# Nanobody design against a Solitalea koreensis crystallin domain

The target was a beta/gamma crystallin 'Greek key' domain-containing protein from Solitalea koreensis.

Target sequence: MIDNHLPGKYITVYDKCNYSGKQFNLKPGVYGQSQFNSTMYKKVSSIKIPPGFIVKVFTGDDFNGTTAIYTKSVACLDSVFNNNIGSVIIEQVGSRPVGSH

Starting nanobody, numbered sequentially: DVQLVESGGGLVNPGGSLRLSCAASGRTISNYAMGWFRQAPGKEREFVVAISASGSTDDAVSLEGRFTISRDNAKNTVYLQINSLRPEDTAVYYCASTIFRSHVSYFRPAAVDYWGQGTLVTVSS

The two are predicted to dock like this:
């Protein structure tokens, strides 16, 4: 069951693929190692991303290392990022698409 | 195809001032955070100053407010005003853009999505 009591207010990270396992909601913000939930640090495998969110993930702590940008939900992170996300930046831009849109 | 082209670098005397320009194409800069970094010889590229889409600014505390960012949305151009120049300010200065609207105090080279080619500022000793 997917239950977002405040739709469009946060993204949800999961420790297993396909939006399963332990989960944690992240509001727009900047999440370095000390701001990242200790249960989900380097444990994320899937991400539910409502429309209007931009999520940039980093393999390193505090915005270093390899990066990827997601604007849509990710059912299973690839081998670079699966269980390897150390920091995250999240921005909500309303309903407008990111980049070329 | 975002392009950032810096200009205005050159040789300046200590205590002087210089304004750098960054002309952008391929995106509307008023929708994104923009910033300046610099790289001195033998050092890592370091954050100087950033401006958010809303116009809020953030600068590196170690630079003592000598560096001011501004922009001209009609010209799609960002500026860096450098005052009270010191020999330690000698560096290649880079314009930077992210996909985010807010300026970020956590700007690191890995967080930048587009870089300019750089413009050299040399402060005589």
């Amino acid at each position: 069951m997917i239950d977002n009591h405040l739709p469009g207010k946060y993204i949800t990270v999961y420790d297993k693929c396909n939006y399963s396992g332990k989960q944690f909601n992240l509001k727009p913000g900047v999440y370095g190692q000390s701001q990242f939930n200790s249960t989900m640090y380097k444990k994320v495998s899937s991400i539910k991303i409502p429309p209007g969110f931009i999520v940039k993930v980093f393999t390193g702590d505090d915005f270093n290392g390899t990066t990827a940008i997601y604007t849509k939900s990710v059912a299973c992170l690839d081998s670079v990022f699966n269980n390897n996300i150390g920091s995250v930046i999240i921005e909500q831009v309303g309903s407008r698409p990111v980049g070329s849109h | 195809d975002v392009q950032l082209v810096e200009s205005g670098g050159g040789l300046v005397n200590p205590g002087g001032s210089l304004r750098l320009s960054c002309a952008a194409s391929g995106r509307t800069i008023s929708n994104y955070a923009m910033g300046w970094f610099r790289q001195a010889p033998g050092k890592e590229r370091e954050f100087v100053v950033a401006i958010s889409a809303s116009g809020s600014t953030d600068d590196a505390v170690s630079l003592e407010g000598r560096f001011t960012i501004s922009r001209d949305n009609a010209k799609n151009t960002v500026y860096l005003q450098i005052n009270s120049l010191r020999p330690e300010d000698t560096a290649v200065y880079y314009c930077a853009s992210t996909i985010f609207r807010s300026h970020v105090s956590y700007f690191r080279p890995a967080a930048v999505d587009y870089w300019g080619q750089g413009t050299l500022v040399t402060v005589s000793s």

All structures and binding effects here were computed, not measured.

## Step 1: S102Y, R108K

In the binder's CDR3, S102 hydrogen-bonded to target E91, while R108 grazed the target's D62–N64 loop. Predicted affinity was essentially unchanged, and the starting design remained the incumbent. In a shifted pose, Y102 kept the backbone bond to E91 and lay against target S95–P97, and K108 bonded to the D62 backbone. Losses, including binder R101's contact with target V93, may have offset these gains.

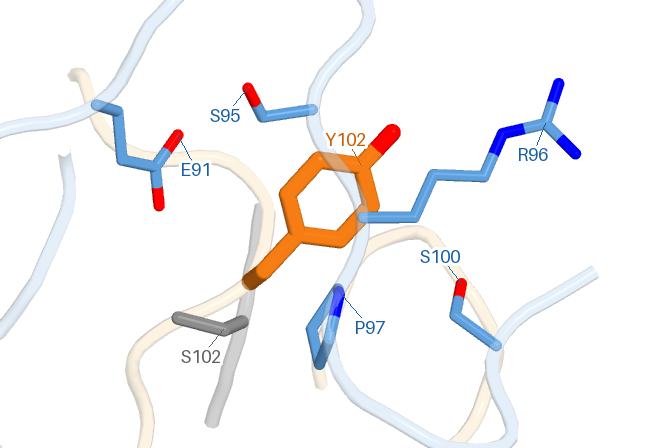
S102Y near target E91 and S95–P97, with the old side chain gray, the new orange and target residues blue. Here and below, any dashes link polar atoms that lie close in one sampled model; a bond that most other predictions lack is treated as absent in the text.

## Step 2: S102Y, H103T, P109V

Of these CDR3 residues, only S102 held the target steadily, at E91. The replacements left predicted affinity about level and were dropped. T103 hydrogen-bonded to E91 and touched target I89, while V109 made no lasting contact. Y102 gave up serine's side-chain bond and R101 again lost V93, so the changes possibly cancelled.

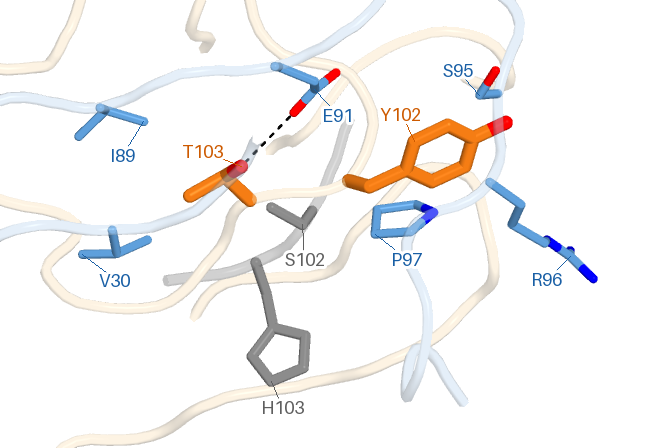
S102Y and H103T with target I89, E91, R96 and P97.

## Step 3: I99V, S105G, R108K

Binder I99 rested against target I54 and I69, S105 had no steady partner, and R108 brushed the D62 loop. Predicted affinity rose, making this the incumbent. V99 retained only I69 and S102 lost its side-chain bond, but binder Y106 gained target I89. Flexible G105 may have let that neighboring ring settle, though no replacement was isolated.

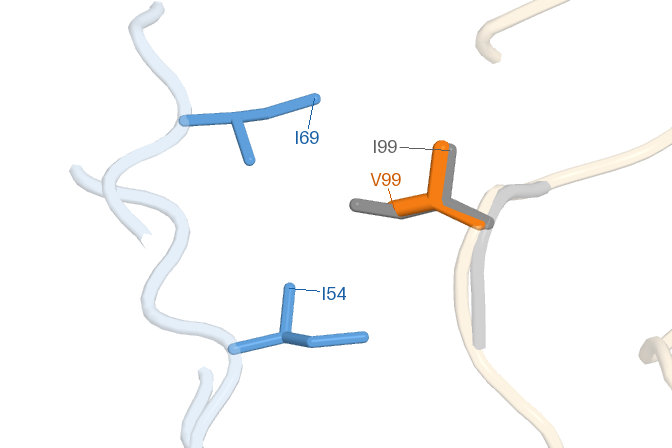
I99V beside target I54 and I69.

## Step 4: V104L, G105W, A111M

Binder V104 and G105 skimmed target V30, with G105 also near F63. A111 bonded through its backbone to target K56 and lay against F58. The trio was predicted to destabilize the complex severely and was discarded. No reliable pose emerged. All three side chains grew, so crowding was a plausible cause.

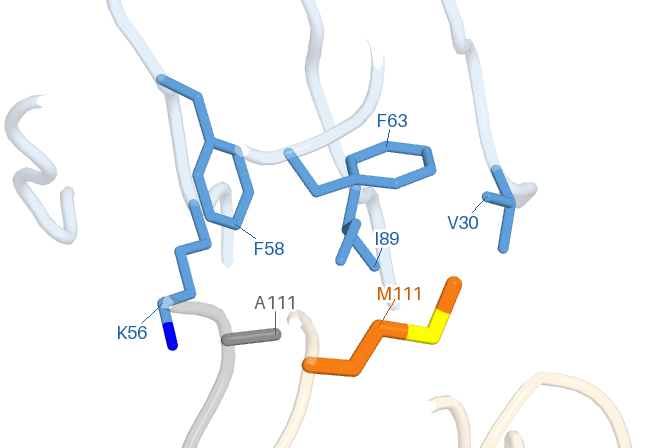
A111M with target K56, F58 and F63.

## Step 5: Y32H, S102R, V112Y

Y32 in CDR1 contacted target V98 and G99, S102 held E91 through its backbone, and V112 grazed target K56. Predicted affinity fell sharply, so the incumbent stayed. The pose moved, H32 lost the target's tail, and binder A110 and A111 lost N64 and F58 respectively. R102 reached target P97 and V98, apparently too little compensation.

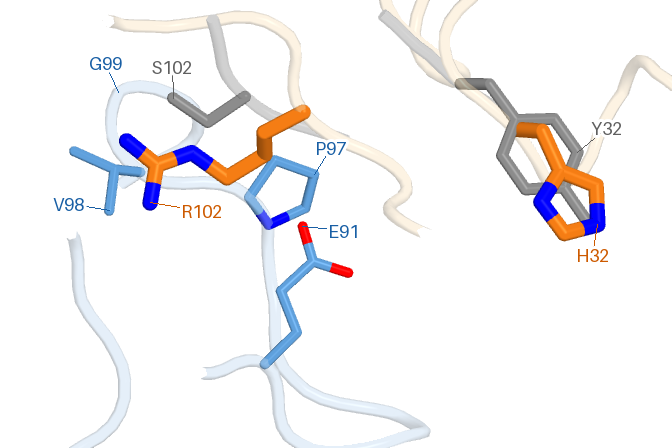
S102R and Y32H with target E91 and P97–G99.

## Step 6: Y32V, R101H, V112Q

Binder Y32 touched the target's tail, R101 made a backbone bond to E91, and V112 sat at the edge of K56. A steep drop in predicted affinity ruled out the set. The binder could not be placed with confidence. Histidine could in principle keep a backbone bond, so losing Y32's ring or arginine's charge may have mattered more.

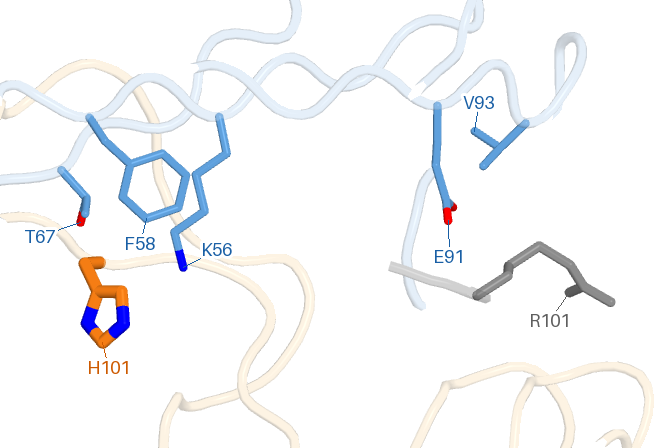
R101H laid onto the earlier pose, near target E91 and V93.

## Step 7: S54R, S102Y

S54 in CDR2 had no regular target partner, and S102 bonded to E91 through its backbone. The pair was predicted to destabilize the complex and was not kept. R54 found no partner, while Y102 and binder H103 both engaged E91 in a shifted pose. These added contacts did not explain the decline.

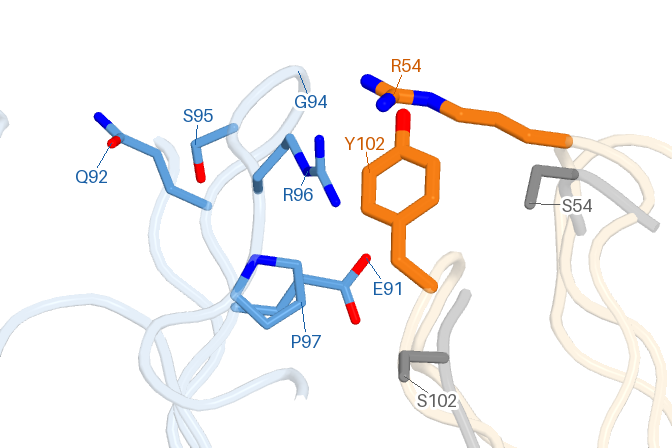
S102Y and S54R with target E91, Q92 and G94–P97.

## Step 8: F100I, Y106R, D113S

Binder F100 nestled among target I54, K56, I89 and E91, Y106 covered V30, F63 and I89, and D113 formed a salt bridge with K56. Predicted affinity plunged, and the incumbent stood. No dependable pose was found, probably because two aromatic anchors and a charge pair vanished together.

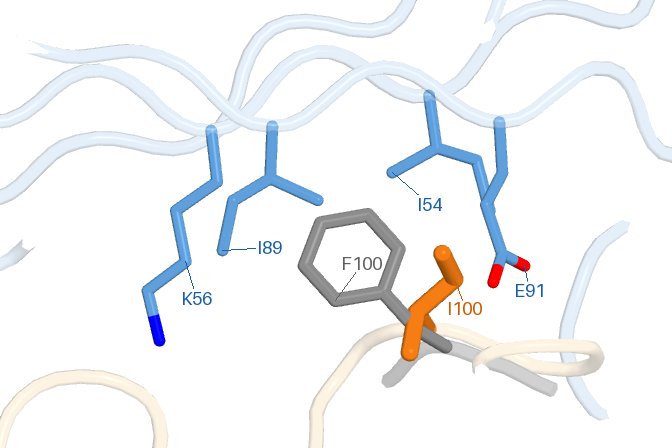
F100I laid onto the earlier pose, among target I54, K56, I89 and E91.

## Step 9: G105D, V112Y, D113E

Binder G105 lightly touched target V30 and F63, V112 brushed K56, and D113 paired with that lysine. These replacements were predicted to destabilize the complex greatly and were set aside. The binding mode became uncertain. E113 preserved the charge, but its extra length, tyrosine's bulk or an aspartate near hydrophobic residues could have been responsible.

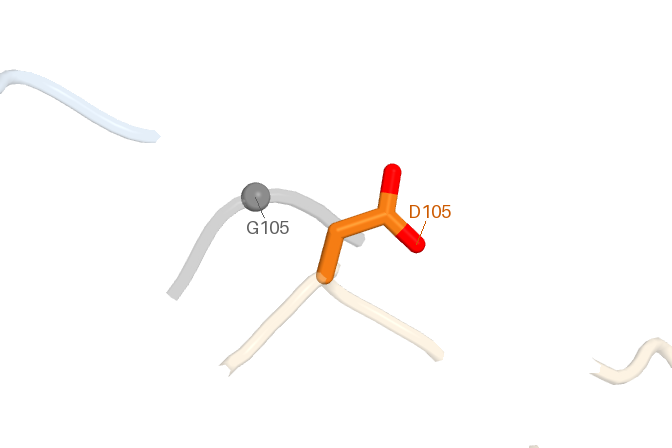
G105D laid onto the earlier pose, with no target residue close enough to draw.

## Step 10: I29V, H103T, F107W

I29 in CDR1 and H103 and F107 in CDR3 all lacked steady target contacts. Together the replacements were predicted to stabilize the complex, and the variant became the incumbent. The new residues had no steady contacts either, but binder K108 now leaned on target F63. An indirect effect on loop shape was possible.

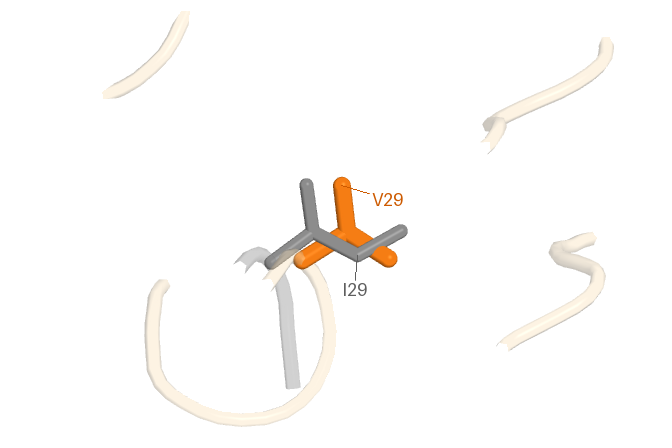
I29V, with no target residue close enough to draw.

## Step 11: Y32I, V104I, Y106W

In this incumbent, Y32 hydrogen-bonded to target R96, V104 grazed V30, and Y106 lay across V30, F63 and I89. Predicted affinity fell heavily, and nothing was carried forward. I104 pressed against V30, but I32 and W106 had no steady contacts, and the binder lost holds on F58, D62 and N64. Tryptophan may have been too large for tyrosine's site.

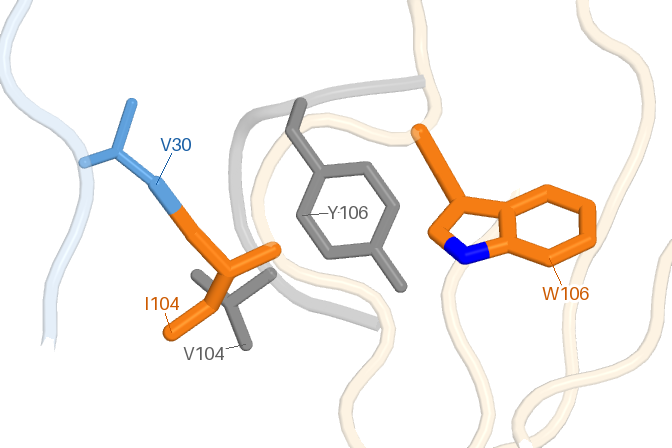
Y106W and V104I near target V30, with the old binder laid onto the new pose.

## Step 12: S54R, S102D

Binder S54 still lacked a target partner, and S102 made its backbone bond to E91. Predicted affinity rose, and this design took over as incumbent. R54 stayed unengaged and D102 kept the bond, while binder T103 gained backbone and side-chain hydrogen bonds to E91. Since S54R also appeared in step 7's decline, D102 seemed the likelier contributor, perhaps by shaping the turn, although the backgrounds differed.

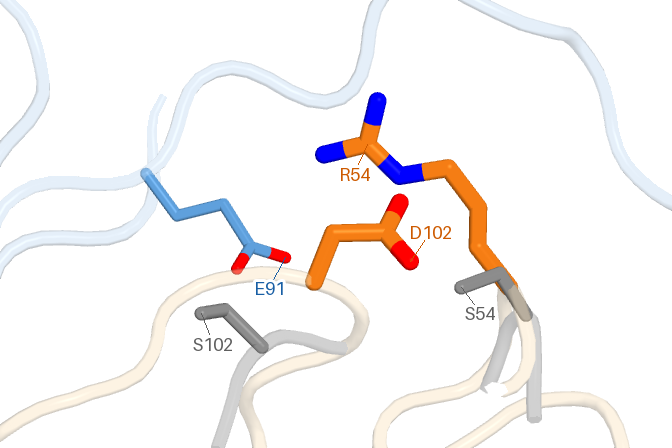
S102D and S54R with target E91.

## Step 13: F100K, D102I, T103Y

Binder F100 occupied the patch around target I54 and I89, while D102 and T103 bonded to E91. The set was predicted to destabilize the complex markedly, leaving the incumbent in place. No trustworthy pose resulted. Lysine likely suited a hydrophobic site beside positive K56 poorly, and threonine's small hydrogen-bonding side chain was also gone.

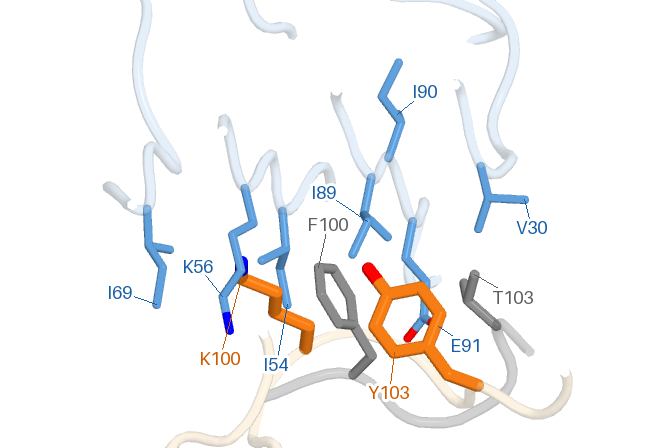
T103Y and F100K laid onto the earlier pose, with target I54, K56, I89 and E91.

## Step 14: G105L, A111N, D113T

Binder G105 skimmed target V30 and F63, A111 contacted K56 and F58, and D113 countered K56's charge. Predicted affinity fell far below the incumbent's, and the variant was dropped. Its placement was unresolved. Added bulk at two small positions and the missing negative charge were all plausible causes.

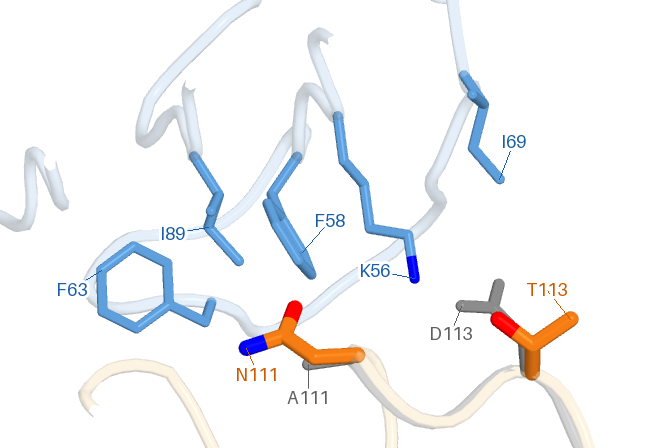
A111N and D113T laid onto the earlier pose, near target K56 and F58.

## Step 15: T103Y, K108R

Binder T103 hydrogen-bonded to target E91, and K108 bonded to the D62 backbone while touching F63. This pair was predicted to destabilize the complex strongly and was not adopted. Y103 took up target V30 and I89, while Y106 lost those and F63, suggesting that the rings competed for one site. R108 kept F63 but lost the D62 bond, and binder D102 came close to like-charged E91.

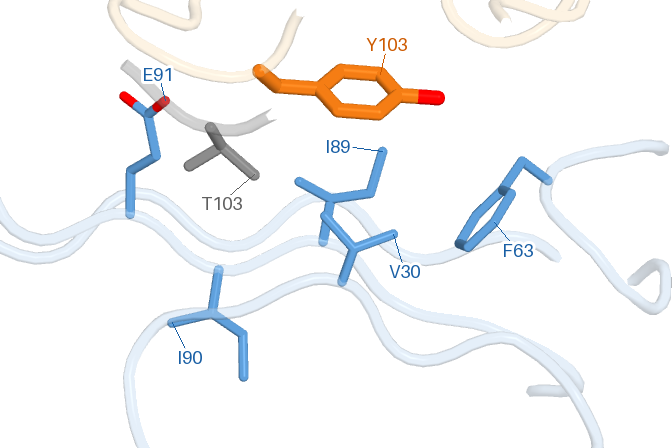
T103Y with target V30, F63, I89 and E91.

## Step 16: F100Q, A110S, A111V

Binder F100 sat against target I54, K56, I89 and E91. A110 touched F58 and N64, and A111 held K56 and F58. The fall in predicted affinity was large, and the incumbent was retained. No convincing pose formed. Glutamine probably could not replace the ring's hydrophobic face, and the alanines may have left little room for substitutes.

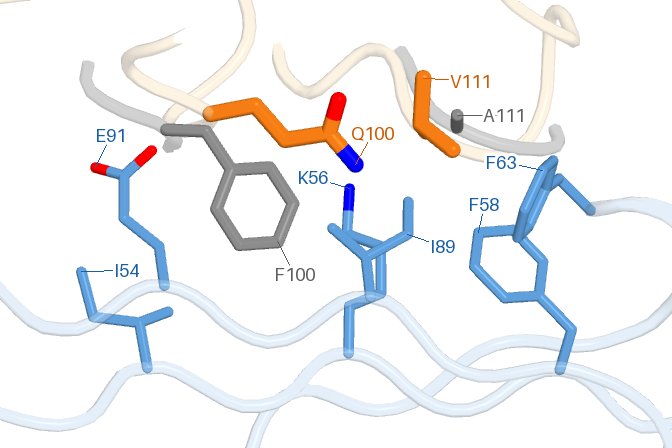
F100Q and A111V laid onto the earlier pose, with target I54, K56, F58 and I89.

## What the predictions favor

The best design came from step 12 and carried I29V, S54R, I99V, S102D, H103T, S105G, F107W and R108K. Its interface was confidently modelled, with predicted affinity far above the start's.

Final sequence: DVQLVESGGGLVNPGGSLRLSCAASGRTVSNYAMGWFRQAPGKEREFVVAISARGSTDDAVSLEGRFTISRDNAKNTVYLQINSLRPEDTAVYYCASTVFRDTVGYWKPAAVDYWGQGTLVTVSS

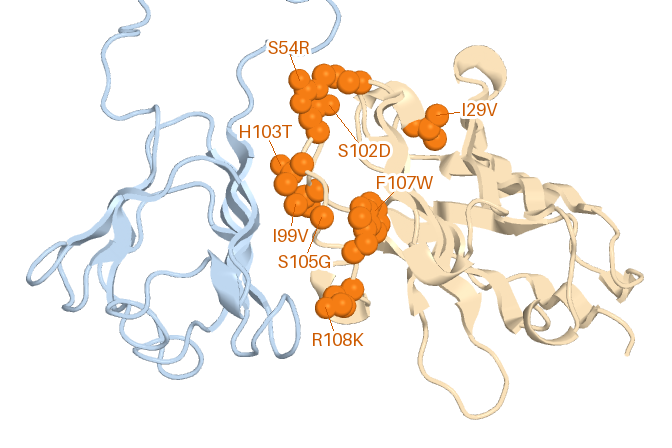
The final complex, with the target pale blue, the binder pale orange and side chains differing from the start as orange spheres.

CDR3 carried the modelled interface. The predictions favored phenylalanine at binder 100 against target I54, K56 and I89, tyrosine at 106 over V30, F63 and I89, and a compact hydrophobic residue at 99 against I69. Target E91 took backbone bonds from binder 101–103, with aspartate preferred at 102 and threonine adding a side-chain bond at 103. Binder K108 suited the target's D62–F63 loop, alanines at 110 and 111 fitted against F58, and D113 balanced K56.

The predictions argued against replacing F100, Y106, D113 or CDR1's Y32, enlarging G105 or A111, and putting tyrosine at 103. Every step combined replacements, so these preferences remained inferences about individual positions.